Side-chain requirements of a minibinder against an enterococcal phage minor structural protein

The site on this Enterococcus phage minor structural protein posed a mixed chemical problem. Its largely helical surface interleaved aliphatic and aromatic side chains with amides and charged groups, so a binder had to cover nonpolar patches while accommodating their polar neighbours. All structures and binding effects described here were computed from modelled interfaces, and none was measured.

Target sequence, possibly a single domain of the protein: MHFFDELLELNGLLMSLGIGGIVGVLGWVGKQILKNKNIAEQNKQLTEQRFKMLEAANIAILHNEIYKQCSYFIEQGEVEVDDLDNLEYLWRGYHGLGGNGTGELLYNRVRELPLKGGESHAK

Starting binder, 87 residues: GSEEDEEEEEEDEAAVRALFRIDFALLARQFQLQLEAAAVAGSNDPDAQEKLAVIQREFNAAVARYKRTSSEVDAIRGRLRRLRRRR

The two are predicted to dock like this:
């Protein structure tokens, strides 16, 4: 249940951003590992290594971007609704890949900032 | 004067937001390139190695541009801090 729910959330995020299918890429890689199990055990290790490299790269890129934007908005003391919406999509991608720690802390602080150009605040 | 400082501050704030939008486009391109690489790697395409090399070069270019936008954001943030101390 949790695995499928997380895939649906990530796919929805990617579709909203116009990126179109990072969940499909991850699912395809996993499916290829399962399909090619009989062909070569060396290919299994190479495929897993490439998957780990892609996962680490995506986590690192998203972490850097989340940190950069969050630290800026925290220093500003406020955030516009459009920017908060974009940041939420980045955070959902990061969290869905297993990212945590400082990125989550900073994201949560940004969510509590006053909204510039909007009157509604999440409670 | 003080009016020029406020105008510069607003321009710098808009520039940072524009750079964040460029970061969105760079992330989207990086994810598209990963998708293309996965499809090529899983195919029986006789040109797979050549296609992967092209994708790698385009990916490296997107990463290099991302490093540049990060430097630009840092520079603008430094400028904003100086402007705000003068107010």
């Amino acid at each position: 249940m949790h695995f499928f729910d997380e895939l649906l959330e990530l796919n929805g995020l990617l579709m909203s951003l116009g990126i179109g299918g990072i969940v499909g890429v991850l699912g395809w890689v996993g499916k290829q590992i399962l399909k090619n199990k009989n062909i070569a055990e060396q290919n299994k290790q190479l495929t897993e290594q490439r998957f780990k490299m892609l996962e680490a790269a995506n986590i690192a890129i998203l972490h850097n971007e989340i940190y950069k934007q969050c630290s800026y908005f925290i220093e500003q003391g406020e955030v516009e609704v459009d920017d908060l919406d974009n940041l939420e999509y980045l955070w959902r991608g990061y969290h869905g890949l297993g990212g945590n720690g400082t990125g989550e802390l900073l994201y949560n602080r940004v969510r509590e900032l006053p909204l510039k150009g909007g009157e509604s605040h999440a409670k | 004067g003080s009016e020029e400082d406020e105008e510069e501050e607003e321009e710098d704030e808009a520039a940072v937001r524009a750079l964040f939008r460029i970061d969105f486009a760079l992330l989207a391109r990086q994810f598209q390139l990963q998708l293309e690489a996965a499809a090529v790697a899983g195919s029986n395409d006789p040109d797979a190695q050549e296609k992967l090399a092209v994708i790698q070069r385009e990916f490296n270019a997107a990463v290099a541009r991302y490093k540049r936008t990060s430097s630009e954001v840092d520079a603008i943030r430094g400028r904003l801090r100086r402007l705000r101390r003068r107010r």

The binder met the target with two helices. On the first, V16, F20, F24 and L27 supplied nonpolar contacts, while R17 and R21 paired with target carboxylates. The second contributed mainly hydrogen bonds and salt bridges. Each mutant was made from, and compared with, the best design so far, called the working design. Mutations always refer to the binder.

As modelled, Q30→E with G42→D was a non-event for binding. Both lay on the first helix, where residue 30 only grazed target I61 and residue 42 had no stable target contact, before or after. The pose shifted and binder F31 left target N58, but neither new carboxylate found a partner. The starting sequence remained the working design.

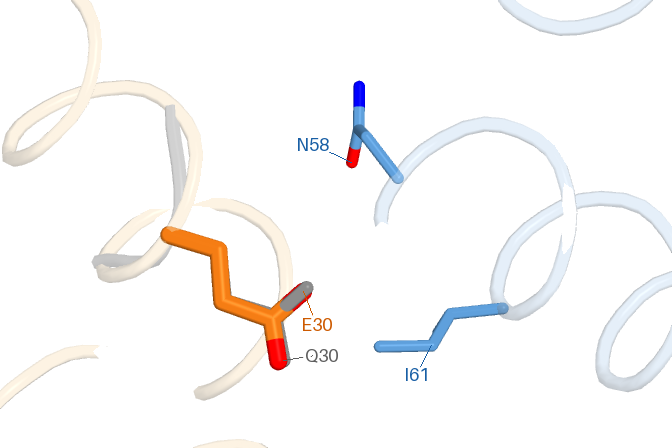
Q30→E beside target N58 and I61, with the old binder superposed on the new pose; in close-ups the old side chain is gray, the new one orange and target residues blue. The close-ups each come from a single predicted structure, whose polar contacts are dashed; only those that persist from model to model count as bonds in the text.

Consider L35→Y with L80→Y, one on each helix: predicted affinity was sharply lowered. L35 had made no lasting target contact and L80 had only brushed target Y72. The mutant could not be placed reliably, so contacts offered no explanation and neither tyrosine could be singled out. Both were discarded.

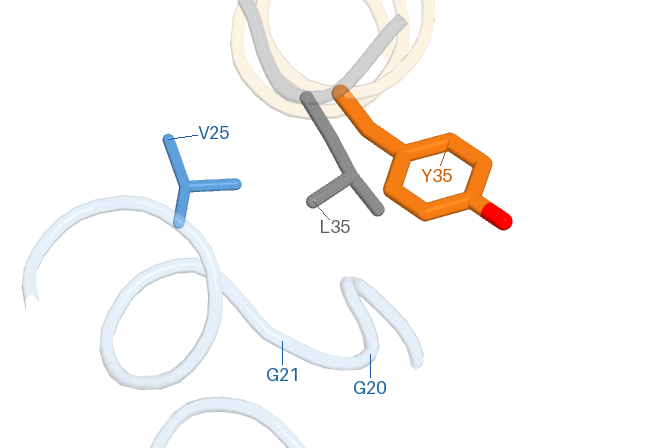
L35→Y superposed on the earlier pose, with target G20, G21 and V25.

If V16→F and L35→S were made together, the prediction was that binding would be severely compromised. V16 had rested against target Y72, and no dependable pose emerged for the mutant. A phenyl ring may have crowded that spot, or serine may have destabilised the first helix, but the pair did not separate these possibilities. It was not kept.

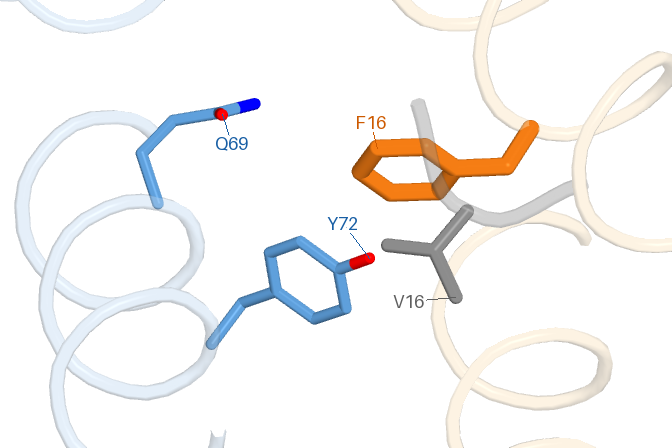
V16→F with target Q69 and Y72.

E13→Y, early in the first helix, weakened predicted affinity. The glutamate had hydrogen-bonded to target Q76. In a shifted pose, the tyrosine lay against target Y72, Q76 and K116 and hydrogen-bonded to E80. The added contacts brought no benefit, perhaps because accommodating the ring displaced the binder, and E13 was retained.

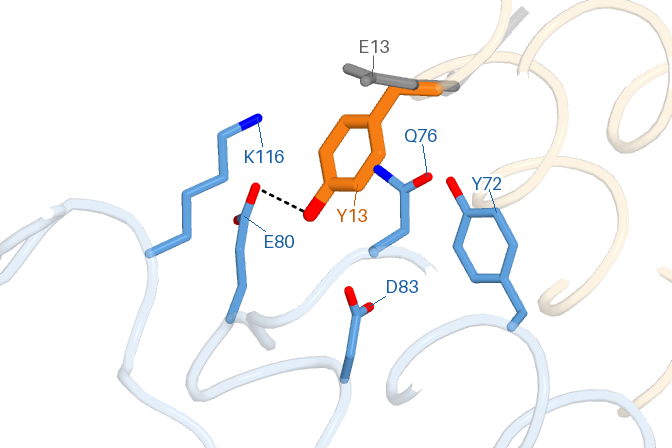
E13→Y with target Y72, Q76, E80, D83 and K116.

The Y66→R change, on the second helix, was computed to be neutral for binding. The tyrosine had both packed against and hydrogen-bonded to target N64 and E65. With the pose shifted, arginine formed a salt bridge to E65 but also approached the positive K68. Attraction and repulsion may have roughly cancelled, and the working design stayed as it was.

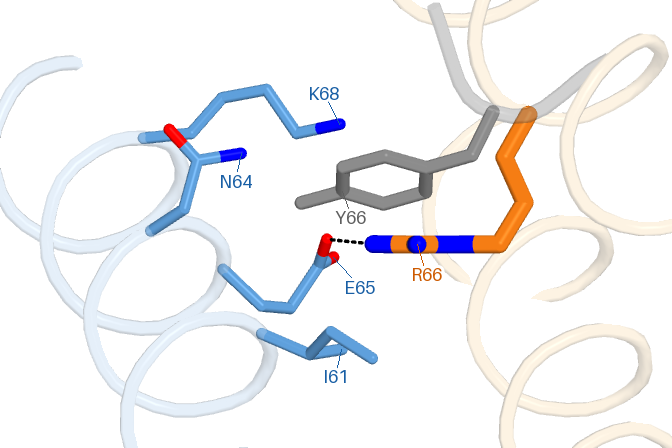
Y66→R with target I61, N64, E65 and K68.

On the predictions, F20→Q with Q34→W was a large loss for binding. On the first helix, F20 had nestled among target K68, Q69, Y72 and F73, and Q34 had hydrogen-bonded to N58. The mutant gave no trustworthy pose. Removing a ring from an aromatic patch and replacing a bonded amide with a bulky indole were both plausible causes, and the pair was dropped.

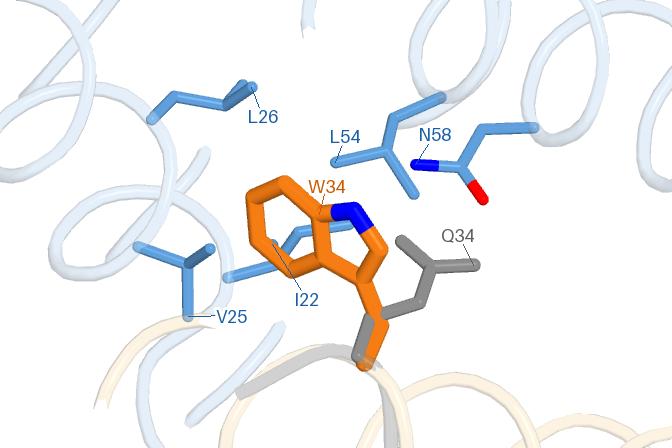
Q34→W superposed on the earlier pose, with target I22, V25, L26, L54 and N58.

Consider A38→R on the first helix with F59→W on the second: relative to the working design, modelled affinity was raised. A38 had scarcely reached target V29, and F59 had lacked a steady contact. In a shifted pose, R38 packed against target F51, while W59 covered L54, A57, N58 and I61 and hydrogen-bonded to N58. An indole suits such a patch because it combines a broad nonpolar face with an NH donor.

Elsewhere, binder Q30 and Q49 gained hydrogen bonds to target N58 and T47, and Q34 settled against E55, although D23 lost its salt bridge to K68. The gain probably came from fuller coverage of this end of the site, but could not be assigned to either mutation alone. Both entered the working design.

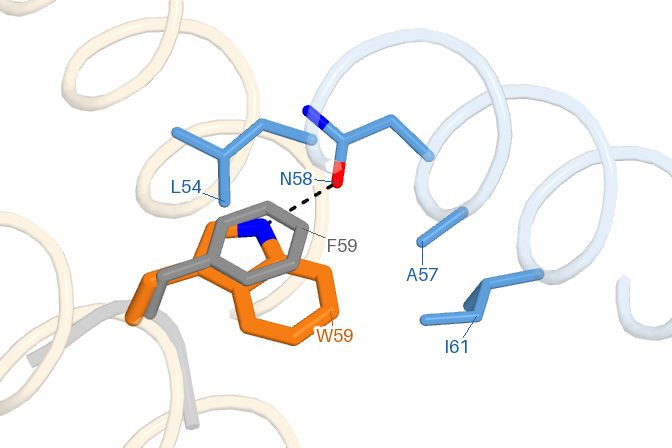
F59→W with target L54, A57, N58 and I61, the old binder superposed on the new pose.

If R77→E were made on the second helix, binding would be essentially untouched, according to the model. The arginine had hydrogen-bonded to target S71 and the K68 backbone, formed a salt bridge with E75 and leaned on Y72. Glutamate kept only the Y72 contact, while binder A41 and L52 gained packing on target F51 and R50. Either those polar bonds were worth little or the new packing compensated. R77 was retained.

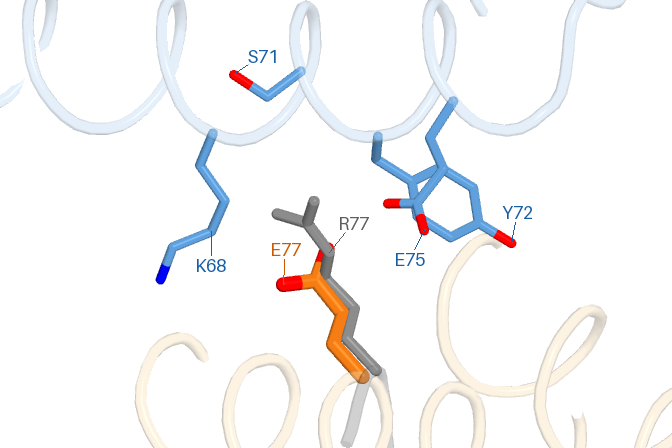
R77→E with target K68, S71, Y72 and E75.

Y66→E left predicted affinity as it was. Glutamate gave up the tyrosine's packing on target I61 and E65 and its hydrogen bonds to N64 and E65. It formed a salt bridge with K68 while lying near the negative E65, mirroring the arginine mutant. Binder D23 also paired with K68, whereas S70 and D74 lost their bonds to it. Either charge at position 66 thus appeared to meet both a partner and an opponent, and tyrosine stayed.

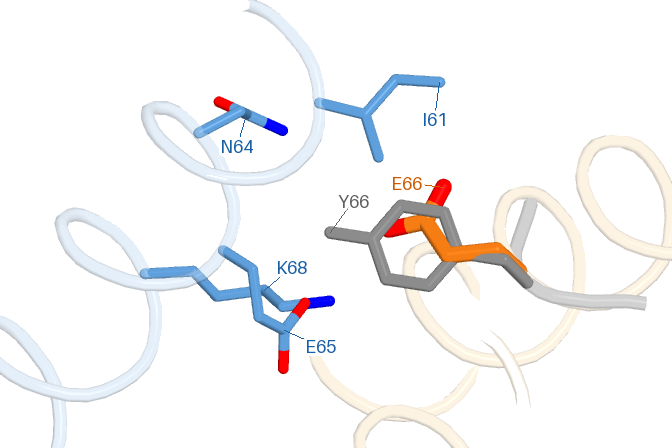
Y66→E with target I61, N64, E65 and K68.

The combined R17→D and L80→K change hurt predicted binding badly. R17 had formed salt bridges with target E80 and D83, while L80 lay at the fringe of Y72. No reliable pose was obtained. Aspartate facing an acidic patch would be expected to repel, but the lysine could also have contributed, since the earlier mutant altered at L80 had likewise lacked a reliable pose. Neither was carried forward.

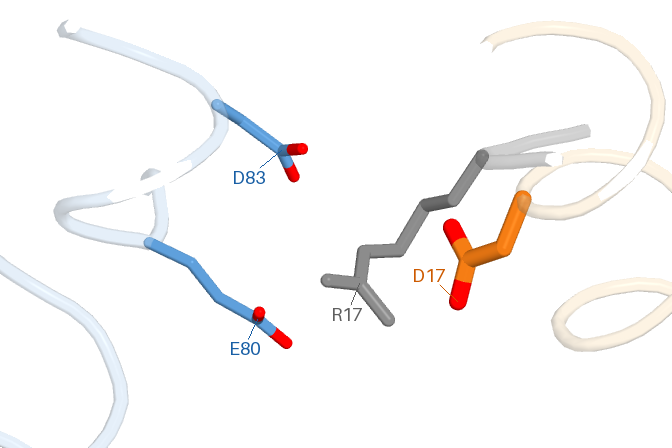
R17→D with target E80 and D83.

In the calculations, F20→Y with L27→K amounted to a heavy loss for binding. Y20 kept contact with target Q69 and Y72 but lost F73. K27 lay against I61, L62 and L90, where leucine had touched I61, E65 and L90. Binder R17 also came near the like-charged target K116, and Q30 lost its bond to N58. Placing a charge among aliphatic residues was probably costly, although the added hydroxyl may have shared the blame. The pair was rejected.

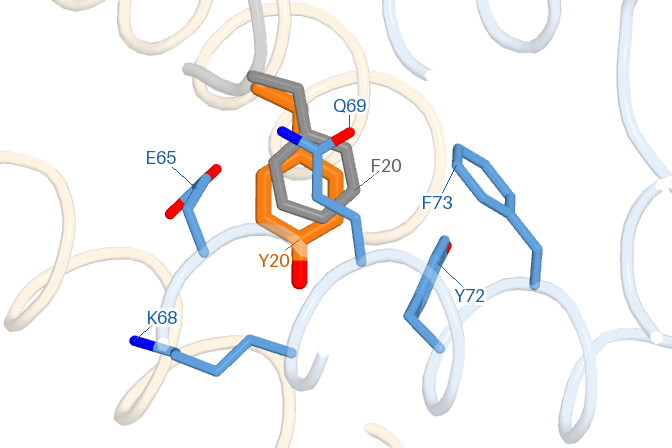
F20→Y with target E65, K68, Q69, Y72 and F73.

Consider F31→M, on the first helix: computed affinity was raised over that of the working design. Phenylalanine had packed against target L62 and L97. Methionine kept L62 and exchanged L97 for Y89 and G93, while binder L27 also reached L62. A flexible nonpolar chain may have fitted the space beside the glycine better than a rigid ring. This mutant became the working design.

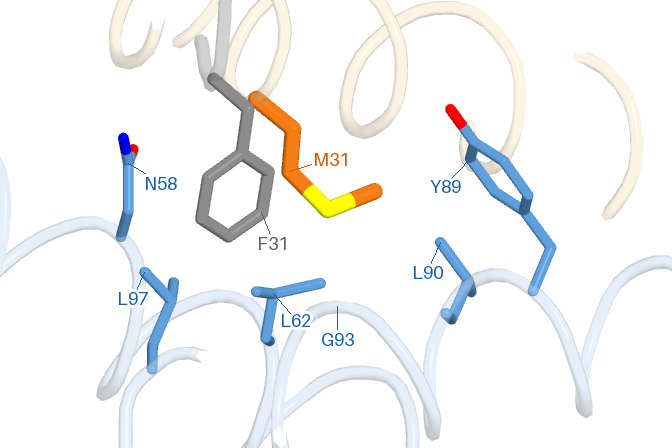
F31→M with target N58, L62, Y89, L90, G93 and L97.

If R21→K were made, predicted binding would be largely unaffected. Lysine preserved the salt bridge to target D83 and added one to D82, which binder R17 also engaged. Either cation seemed adequate against this acidic patch, and the extra ion pairs brought no evident benefit. R21 was retained.

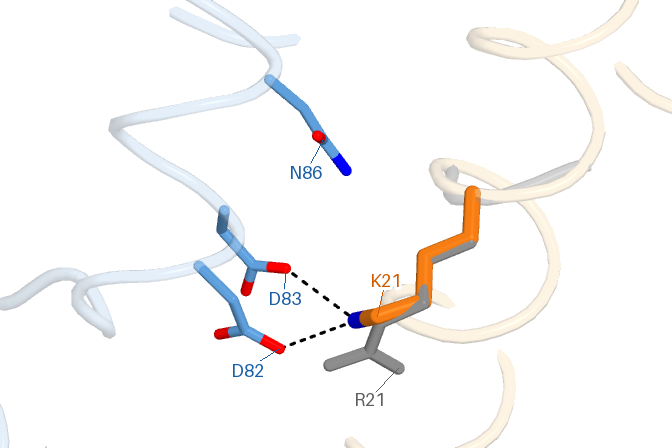
R21→K with target D82, D83 and N86, the old binder superposed on the new pose.

E13→I left modelled affinity about the same. Isoleucine gave up the hydrogen bond to target Q76 and only skimmed Y72 and Q76, while binder L27 lost contact with I61. The bond therefore appeared dispensable, suggesting that the earlier tyrosine had suffered from its bulk more than from losing the carboxylate. The mutation was not adopted.

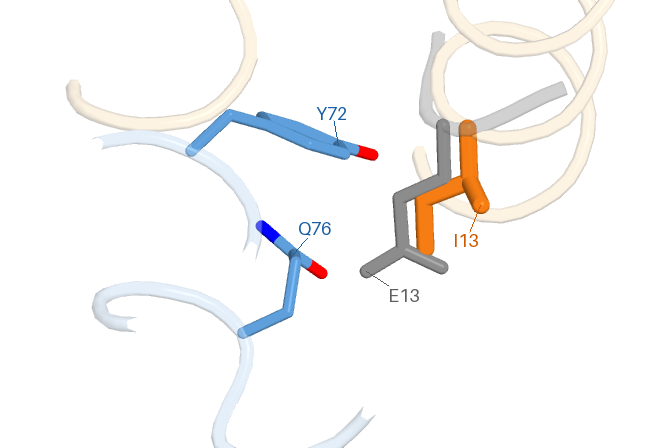
E13→I with target Y72 and Q76.

The F20→W change was predicted to hurt binding. Tryptophan touched the same target residues as phenylalanine, namely Q69, Y72 and F73. However, binder L27 left I61, Y66 and S70 lost hydrogen bonds to N64 and K68, and R17 approached K116, although M31 gained L97. The larger ring may have disturbed the seating of both helices, and phenylalanine was kept.

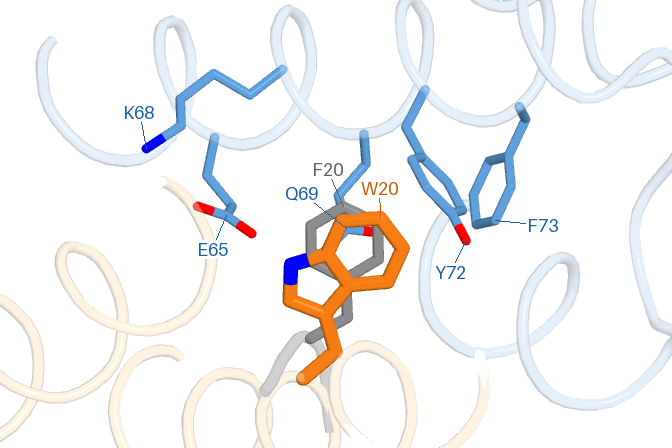
F20→W with target E65, K68, Q69, Y72 and F73.

As computed, Q49→L with R84→Q, both on the second helix, made little difference to binding. Leucine traded a hydrogen bond to target T47 for packing on L46 and T47. Glutamine barely reached target Q76, to which arginine had hydrogen-bonded, and binder L27 lost I61. These peripheral positions seemed tolerant, though opposing effects could not be excluded. The working design was unchanged.

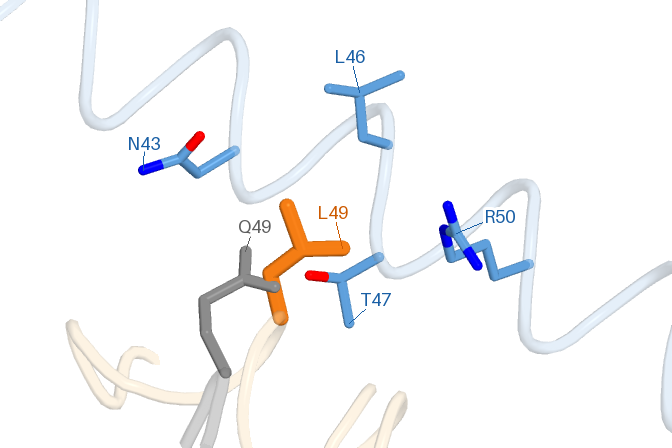
Q49→L with target N43, L46, T47 and R50.

The best design overall carried F31→M, A38→R and F59→W. It was predicted to bind far better than the starting binder, with a confidently modelled interface.

Final binder: GSEEDEEEEEEDEAAVRALFRIDFALLARQMQLQLEARAVAGSNDPDAQEKLAVIQREWNAAVARYKRTSSEVDAIRGRLRRLRRRR

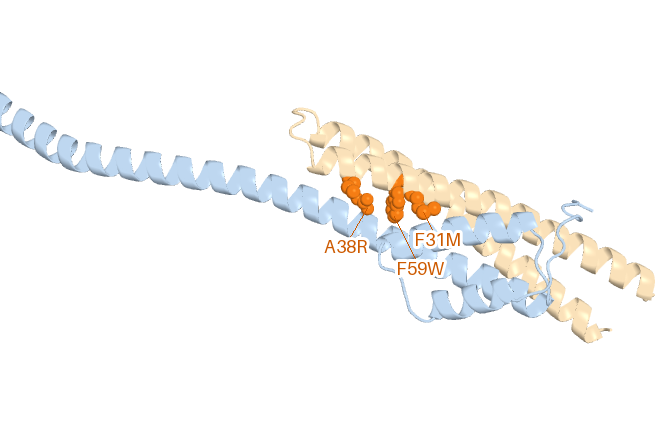
The final complex, with the target pale blue, the binder pale orange and side chains differing from the start as orange spheres.

The predictions favored a well-fitted nonpolar core along the first helix. Phenylalanine at binder position 20, against target Y72 and F73, outperformed tryptophan, and methionine at 31, against L62, Y89 and G93, outperformed phenylalanine. V16, L27 and the untested F24 completed this surface. W59 over target L54 to I61 and R38 against F51 were favored as a pair. Cations at 17 and 21 complemented the acidic patch around E80 and D83, with lysine or arginine acceptable at 21. Positions 66 and 77 tolerated charge changes, and 49 and 84 tolerated joint replacement, all without gain.

The predictions disfavored a larger ring at 20 and tyrosine at 13. On evidence from double mutants only, they also argued against a polar side chain at 20, a charge at 27, an acid at 17, bulky rings at 16 or 34, and replacement of L35 or L80. Overall, they favored side chains sized to the nonpolar patches over additional peripheral polar contacts.